Side-chain chemistry of a minibinder against UPF0235 protein E3J61_01315

A surface that mixes charged and nonpolar groups poses a chemical problem: a binder must cover the nonpolar parts while compensating any charge it removes from water. The site on UPF0235 protein E3J61_01315, from unclassified Candidatus Dependentiae, was such a surface, formed mainly of strands and loops. All structures and binding outcomes here were computed, and none was measured experimentally.

Target sequence: MKLVIEVKVIPSSGRVMWKLEADDRLKCYLKSPPEKGKANRELLGLLAKALKLPVSACTILSGATSRLKRVRIDTQLSFNELLGLLGIERQMRLF

Starting binder, 93 residues: SETPYSVIVNYIADILNGENVSADDFLEEMLRKFGDKLSDKERKQVYKFYSIMKRIKRERMSYYEAMRILDNFIDEFVEDVYGGWEQFYKFNQ

Backbone model:
């Protein structure tokens, strides 16, 4: 069973942070710079760690050099279960 | 090592976490850390972000509207300063 997600990445941010857009697209702030696949490896490592999977269970399907990435995860978890494991909350108000 | 990009992104993260950030403090920090080292394109984007920060507070933007505008700004910054995300990834190899 496989889960495919879309993630917008913000590399070189100085922190790791997950946010959810109104259309349920994930955003991931990464510490790593984009060079030499560093940001990509950090993203896959974060997903694998959160789901307690080997890194090899996570693959970038597209977007290796772009902000929007498609990631395949070898898991039976639903998208909402993934959000729970990532600790992602749906924000409703700024003020 | 900090860049104008990374400082801006950290302010964006603070805004989206509901922190009370000051646009004036942001501008002072950028000028102190980078000043004359800012390229013309970076300087333009710094003042644009300053204006966006003030607008978000002035208009009391909803969370998702602020996120959308801030995300679009990140794309614009990378496009104008680095030539786009593909170039940003290649330039920093």
């Amino acid at each position: 069973m496989k889960l495919v997600i879309e993630v917008k990445v913000i590399p070189s941010s100085g922190r790791v942070m997950w946010k959810l857009e109104a259309d349920d697209r994930l955003k991931c702030y990464l510490k790593s710079p984009p060079e030499k696949g560093k940001a990509n490896r950090e993203l896959l490592g974060l997903l694998a760690k959160a789901l307690k999977l080997p890194v090899s269970a996570c693959t970038i399907l597209s977007g290796a050099t772009s902000r929007l990435k498609r990631v395949r995860i070898d898991t039976q978890l639903s998208f909402n279960e993934l959000l729970g494991l990532l600790g992602i909350e749906r924000q409703m108000r700024l003020f | 090592s900090e860049t104008p990009y990374s400082v801006i992104v950290n302010y964006i993260a603070d805004i989206l976490n509901g922190e009370n950030v000051s646009a004036d403090d942001f501008l002072e920090e950028m000028l102190r850390k980078f000043g004359d080292k800012l390229s013309d394109k970076e300087r333009k984007q710094v003042y644009k972000f300053y204006s966006i920060m003030k607008r978000i507070k002035r208009e009391r933007m909803s969370y998702y509207e602020a996120m959308r505008i801030l995300d679009n700004f990140i794309d614009e910054f990378v496009e104008d300063v680095y030539g786009g995300w593909e170039q940003f990834y290649k330039f920093n190899q």

Each step mutated the parent, meaning the best binder so far, and only improvements were carried forward.

W85M, in binder helix 5, was predicted to impair binding. Trp85 had rested against the target's Pro11 and Arg67, whereas methionine touched Ser66 and Arg67. A flexible chain may have been a poor substitute for a flat ring beside arginine.

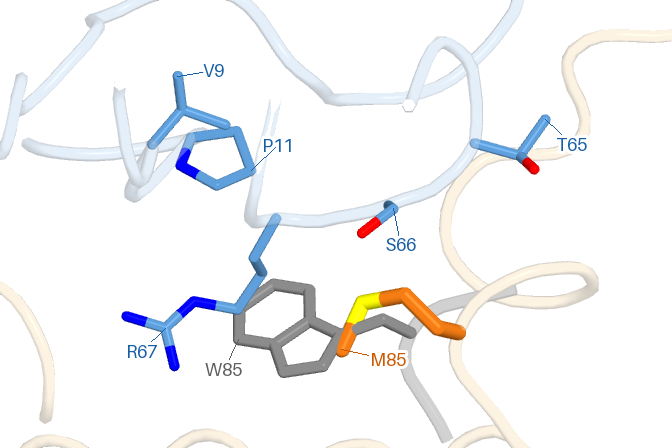
W85M near target Pro11, Ser66 and Arg67, with the old side chain gray, the new one orange and target residues blue. Here and below, any dashes link polar atoms that lie close in one sampled model; the text counts only contacts that most of the models share.

Bearing Y64T in helix 4, the binder had about the same predicted affinity. Tyr64 had contacted the target's Glu21, Ala22 and Gln91, hydrogen-bonding to the Gln91 backbone, while threonine only grazed Ala22. These contacts apparently contributed little.

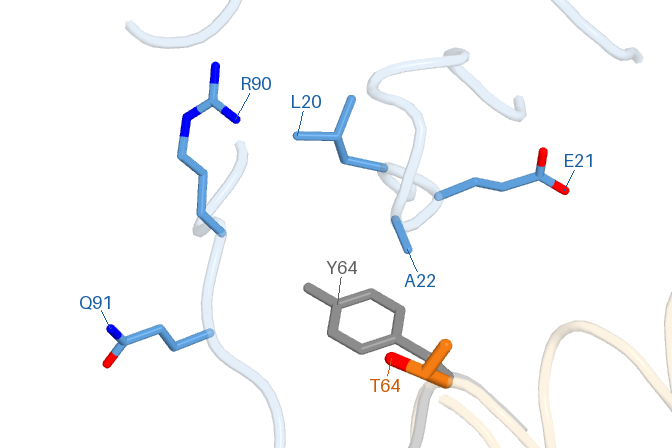
Y64T with target Glu21, Ala22 and Gln91.

In simulations, the neighboring Y63T variant was predicted to bind less favorably than the parent. Tyr63 had lain against Gln91, Arg93 and Leu94 near the target's C terminus. Threonine scarcely reached Gln91, and binder Arg60 lost target Phe95, suggesting that the large ring helped hold this segment.

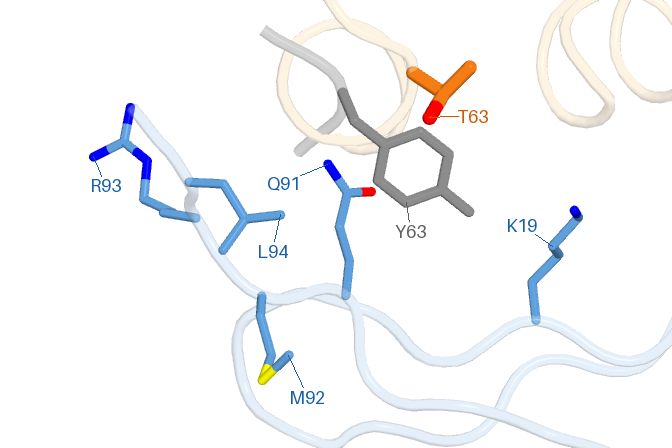
Y63T with target Gln91, Arg93 and Leu94.

D71N, also in helix 4, severely impaired predicted binding. Asp71 had formed salt bridges with the target's Lys8, Lys27 and Arg67. With asparagine, the complex could not be modelled reliably, so the new contacts were unknown. Because the two side chains are similar in size, the lost charge was the likely cause.

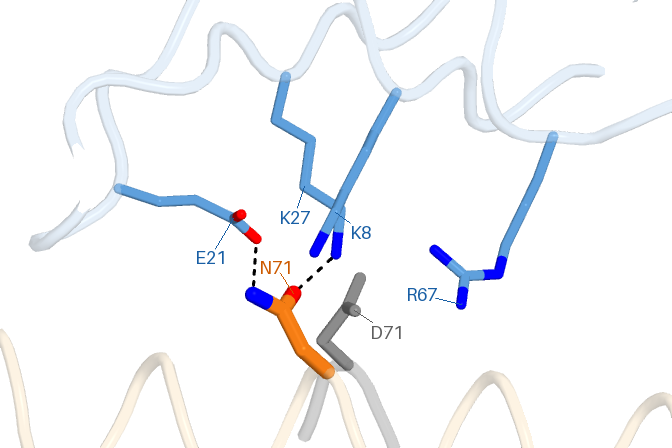
D71N with target Lys8, Glu21, Lys27 and Arg67.

With I12F in helix 1, the binder was predicted to bind less strongly. Phenylalanine settled against target Tyr29, which isoleucine had only brushed, but the backbone hydrogen bond from binder Leu16 to target Lys19 disappeared. The added bulk may have displaced nearby contacts.

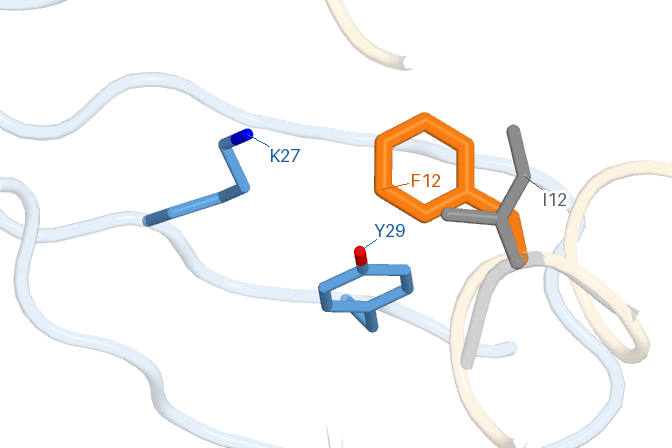
I12F with target Lys27 and Tyr29.

In the modelled complex, the N10D variant bound about as favorably as the parent. Asn10, in helix 1, had hydrogen-bonded to target Arg15, and aspartate bonded to the backbone of Gly14 instead. One polar contact seemingly replaced another, with no salt bridge to the arginine.

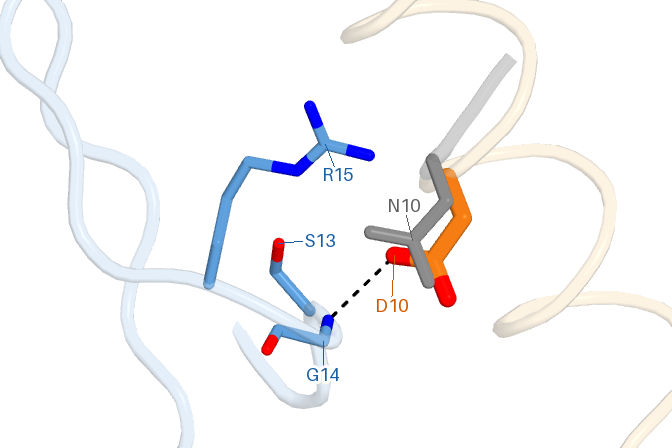
N10D with target Gly14 and Arg15.

Y63Q was notable for weakening predicted binding. Glutamine made only marginal contact with target Lys19 and, like threonine, gave up the tyrosine's packing against Gln91, Arg93 and Leu94. The two results suggested that polarity without the ring was insufficient here.

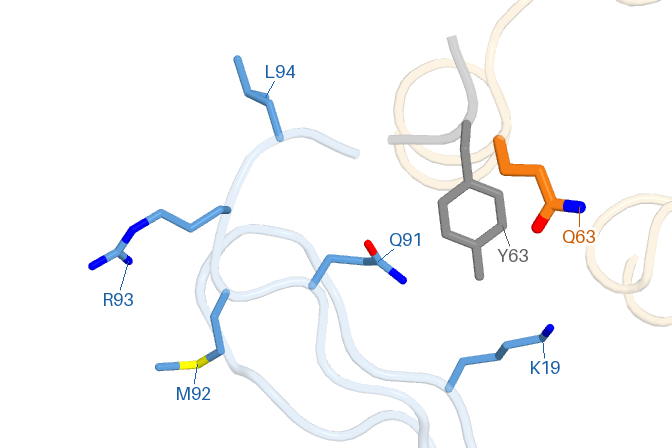
Y63Q with target Lys19, Gln91, Arg93 and Leu94.

Carrying N17E in helix 1, the binder had lower predicted affinity. Asparagine's hydrogen bond to target Lys19 became a salt bridge, and glutamate also touched target Met17. However, binder Asn10 and Tyr64 lost their hydrogen bonds to the target's Arg15 and Gln91, which may have outweighed the new ion pair.

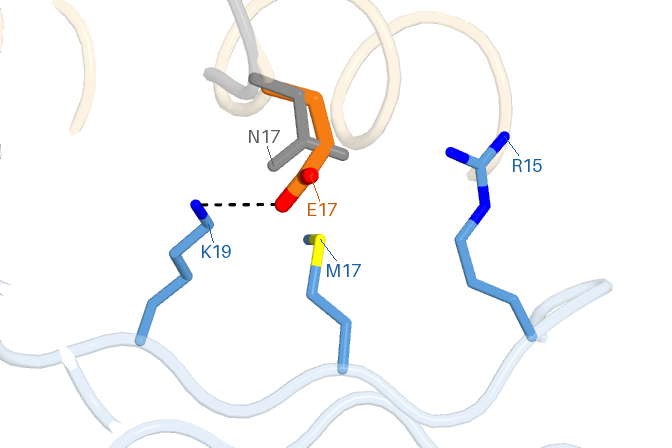
N17E with target Arg15, Met17 and Lys19.

In simulations, the D75G variant was predicted to bind roughly as well as the parent. Glycine removed a salt bridge between helix 4 and target Arg67. Binder Asp71 still paired with that arginine, perhaps making Asp75 redundant.

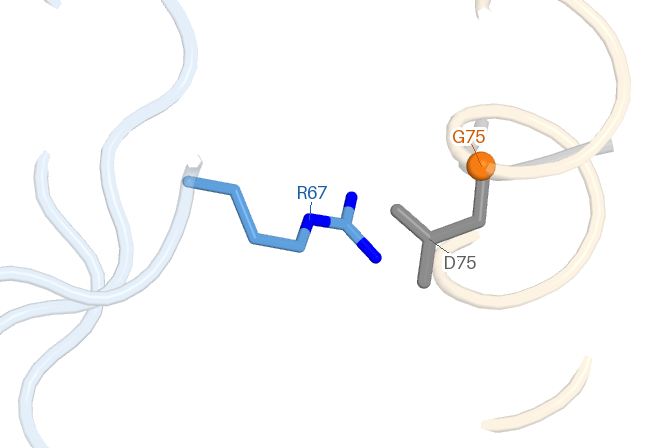
D75G with target Arg67.

Q93Y, at the binder's C terminus, left predicted binding essentially unchanged. Glutamine had only skimmed target Glu35, and tyrosine found no lasting contact, as might be expected at a loose chain end.

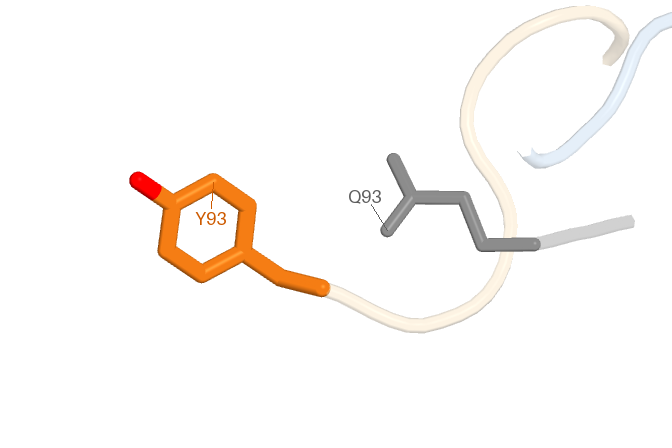
Q93Y, with the old binder laid onto the new pose and no target residue close enough to be drawn.

Bearing W85Y, the binder was predicted to bind more strongly, and it became the parent. Tyrosine kept tryptophan's packing on target Arg67 but not Pro11, while binder Ser6 gained contact with target Ser12. Since methionine had also lost Pro11 yet fared worse, a compact aromatic ring may have suited this position, although the contacts alone did not explain the gain.

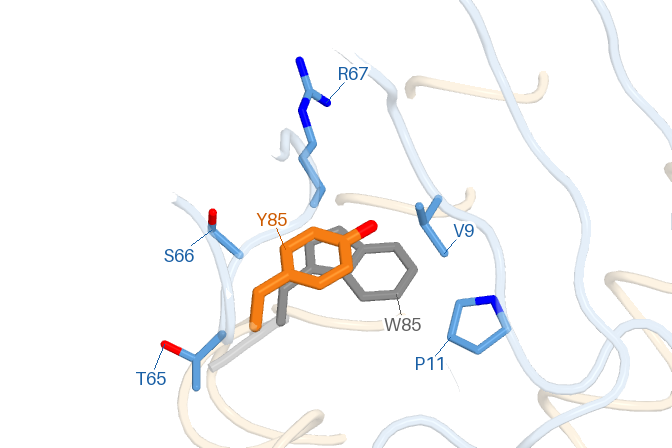
W85Y with target Pro11 and Arg67.

In the modelled complex, the Y89F variant bound more favorably than the parent and replaced it. Tyr89, in helix 5, had packed against the target's Pro34, Thr65, Ser66 and Lys69, hydrogen-bonding to the lysine. Phenylalanine gave up that bond but kept the packing and extended it to Val9, Pro11 and Arg67. Removing the hydroxyl probably let the ring seat more snugly.

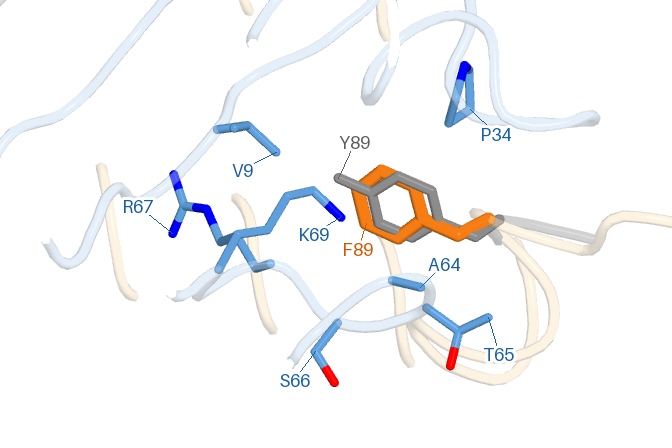
Y89F with target Val9, Pro34, Thr65, Ser66, Arg67 and Lys69.

The combination of M30I, M61L, M67E and F91N improved predicted binding, and all four were carried forward. In helix 4, Met67 had packed against the target's Leu20, Glu21 and Lys27. Glutamate formed a salt bridge with Lys27 despite the nearby negative charge of Glu21, to which binder Tyr63 now hydrogen-bonded. Position 30, in helix 2, had no steady target contact before or after. In the binder's loops, Leu61 lost methionine's faint contact with target Leu94 and Phe95, and Asn91 lost phenylalanine's packing on target Lys36, Gly37, Ala64 and Thr65. This step alone could not apportion the credit.

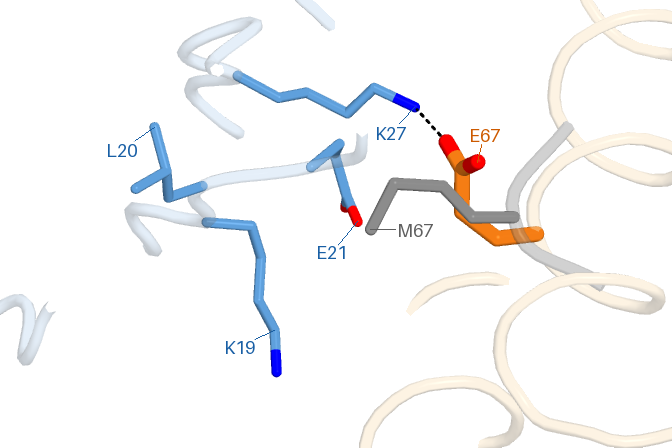
M67E with target Leu20, Glu21 and Lys27.

With the reversion E67M, the binder was predicted to bind far less strongly. Methionine still touched target Glu21 but could not form the salt bridge to Lys27. Because the other three mutations remained, this step showed that the new parent depended on Glu67, most plausibly for its charge.

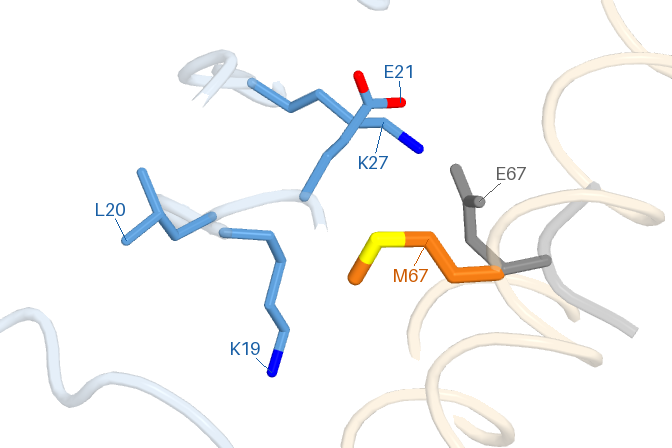
E67M with target Glu21 and Lys27.

In simulations, a variant combining S6A, V9F, I12F and A13D in helix 1 was predicted to bind far less favorably than the parent. Binder Ser6 had touched target Ser12, Val9 had packed on target Ile10 and Ser13, Ile12 had grazed target Tyr29, and Ala13 had sat against target Arg15 and Tyr29. No dependable pose emerged for the variant. Bulk and charge may have disrupted this close-fitting face, but only I12F had been tried alone, with a smaller predicted loss in an earlier parent.

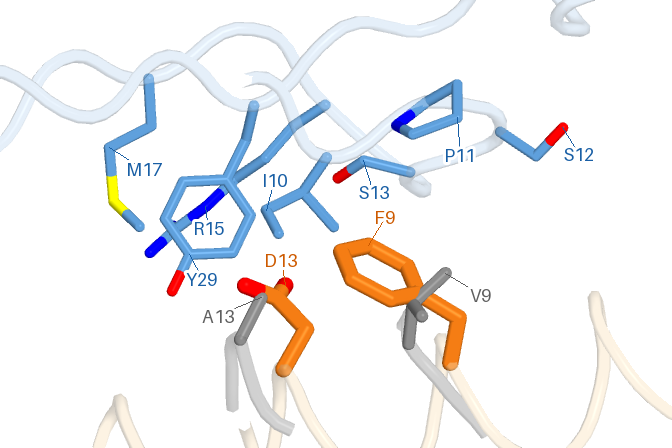
V9F and A13D with target Ile10, Ser13, Arg15 and Tyr29.

Together, L16V, D75W, F89Q and N91R greatly impaired predicted binding. Binder Gln89 hydrogen-bonded to the backbone of target Ala64 but retained only Pro34 and Thr65 from phenylalanine's broad packing. Trp75 exchanged aspartate's salt bridge for packing on target Val9 and Arg67. Val16, like leucine, touched the target only lightly, and Arg91 brushed target Glu35 where asparagine had made no steady contact. Loss of the ring at 89 was a plausible cause, though it was not isolated.

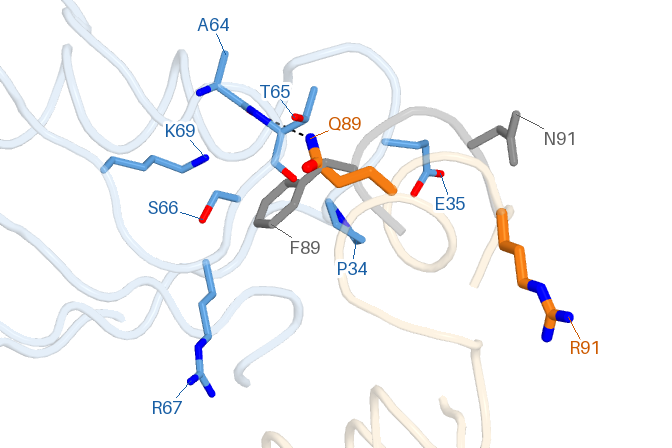
F89Q and N91R with target Pro34, Glu35, Ala64 and Thr65.

The best design therefore carried M30I, M61L, M67E, W85Y, Y89F and F91N. It had a confidently modelled interface and was predicted to bind far better than the starting binder.

Final sequence: SETPYSVIVNYIADILNGENVSADDFLEEILRKFGDKLSDKERKQVYKFYSIMKRIKRERLSYYEAERILDNFIDEFVEDVYGGYEQFFKNNQ

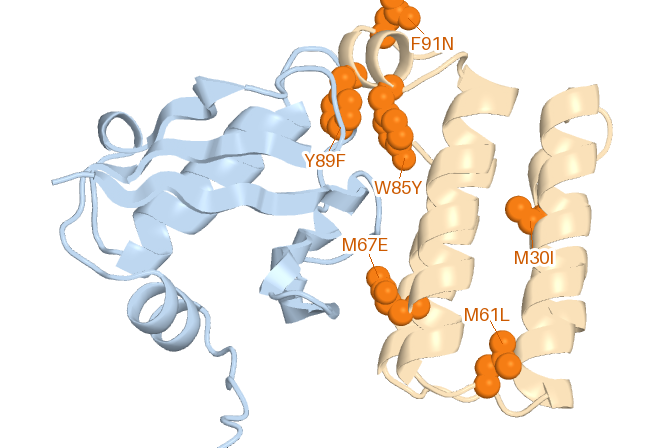
The final complex, with the target pale blue, the binder pale orange and side chains that differ from the start as orange spheres.

Overall, the predictions favored a binder with carboxylates at positions 67 and 71, facing the target's basic cluster of Lys8, Lys27 and Arg67. They also favored aromatic rings: phenylalanine at 89 among target Val9, Pro11 and Pro34, tyrosine at 85 against target Arg67, and tyrosine at 63. Helix 1 fared best with its original residues, including small Val9 and Ala13 and neutral Asn17, while binder positions 10, 64, 75 and 93 tolerated the substitutions tried singly. The changes to avoid were neutralizing Glu67 or Asp71, replacing these favored rings with nonaromatic side chains, and crowding helix 1. A new salt bridge or extra contact did not in itself ensure better predicted binding.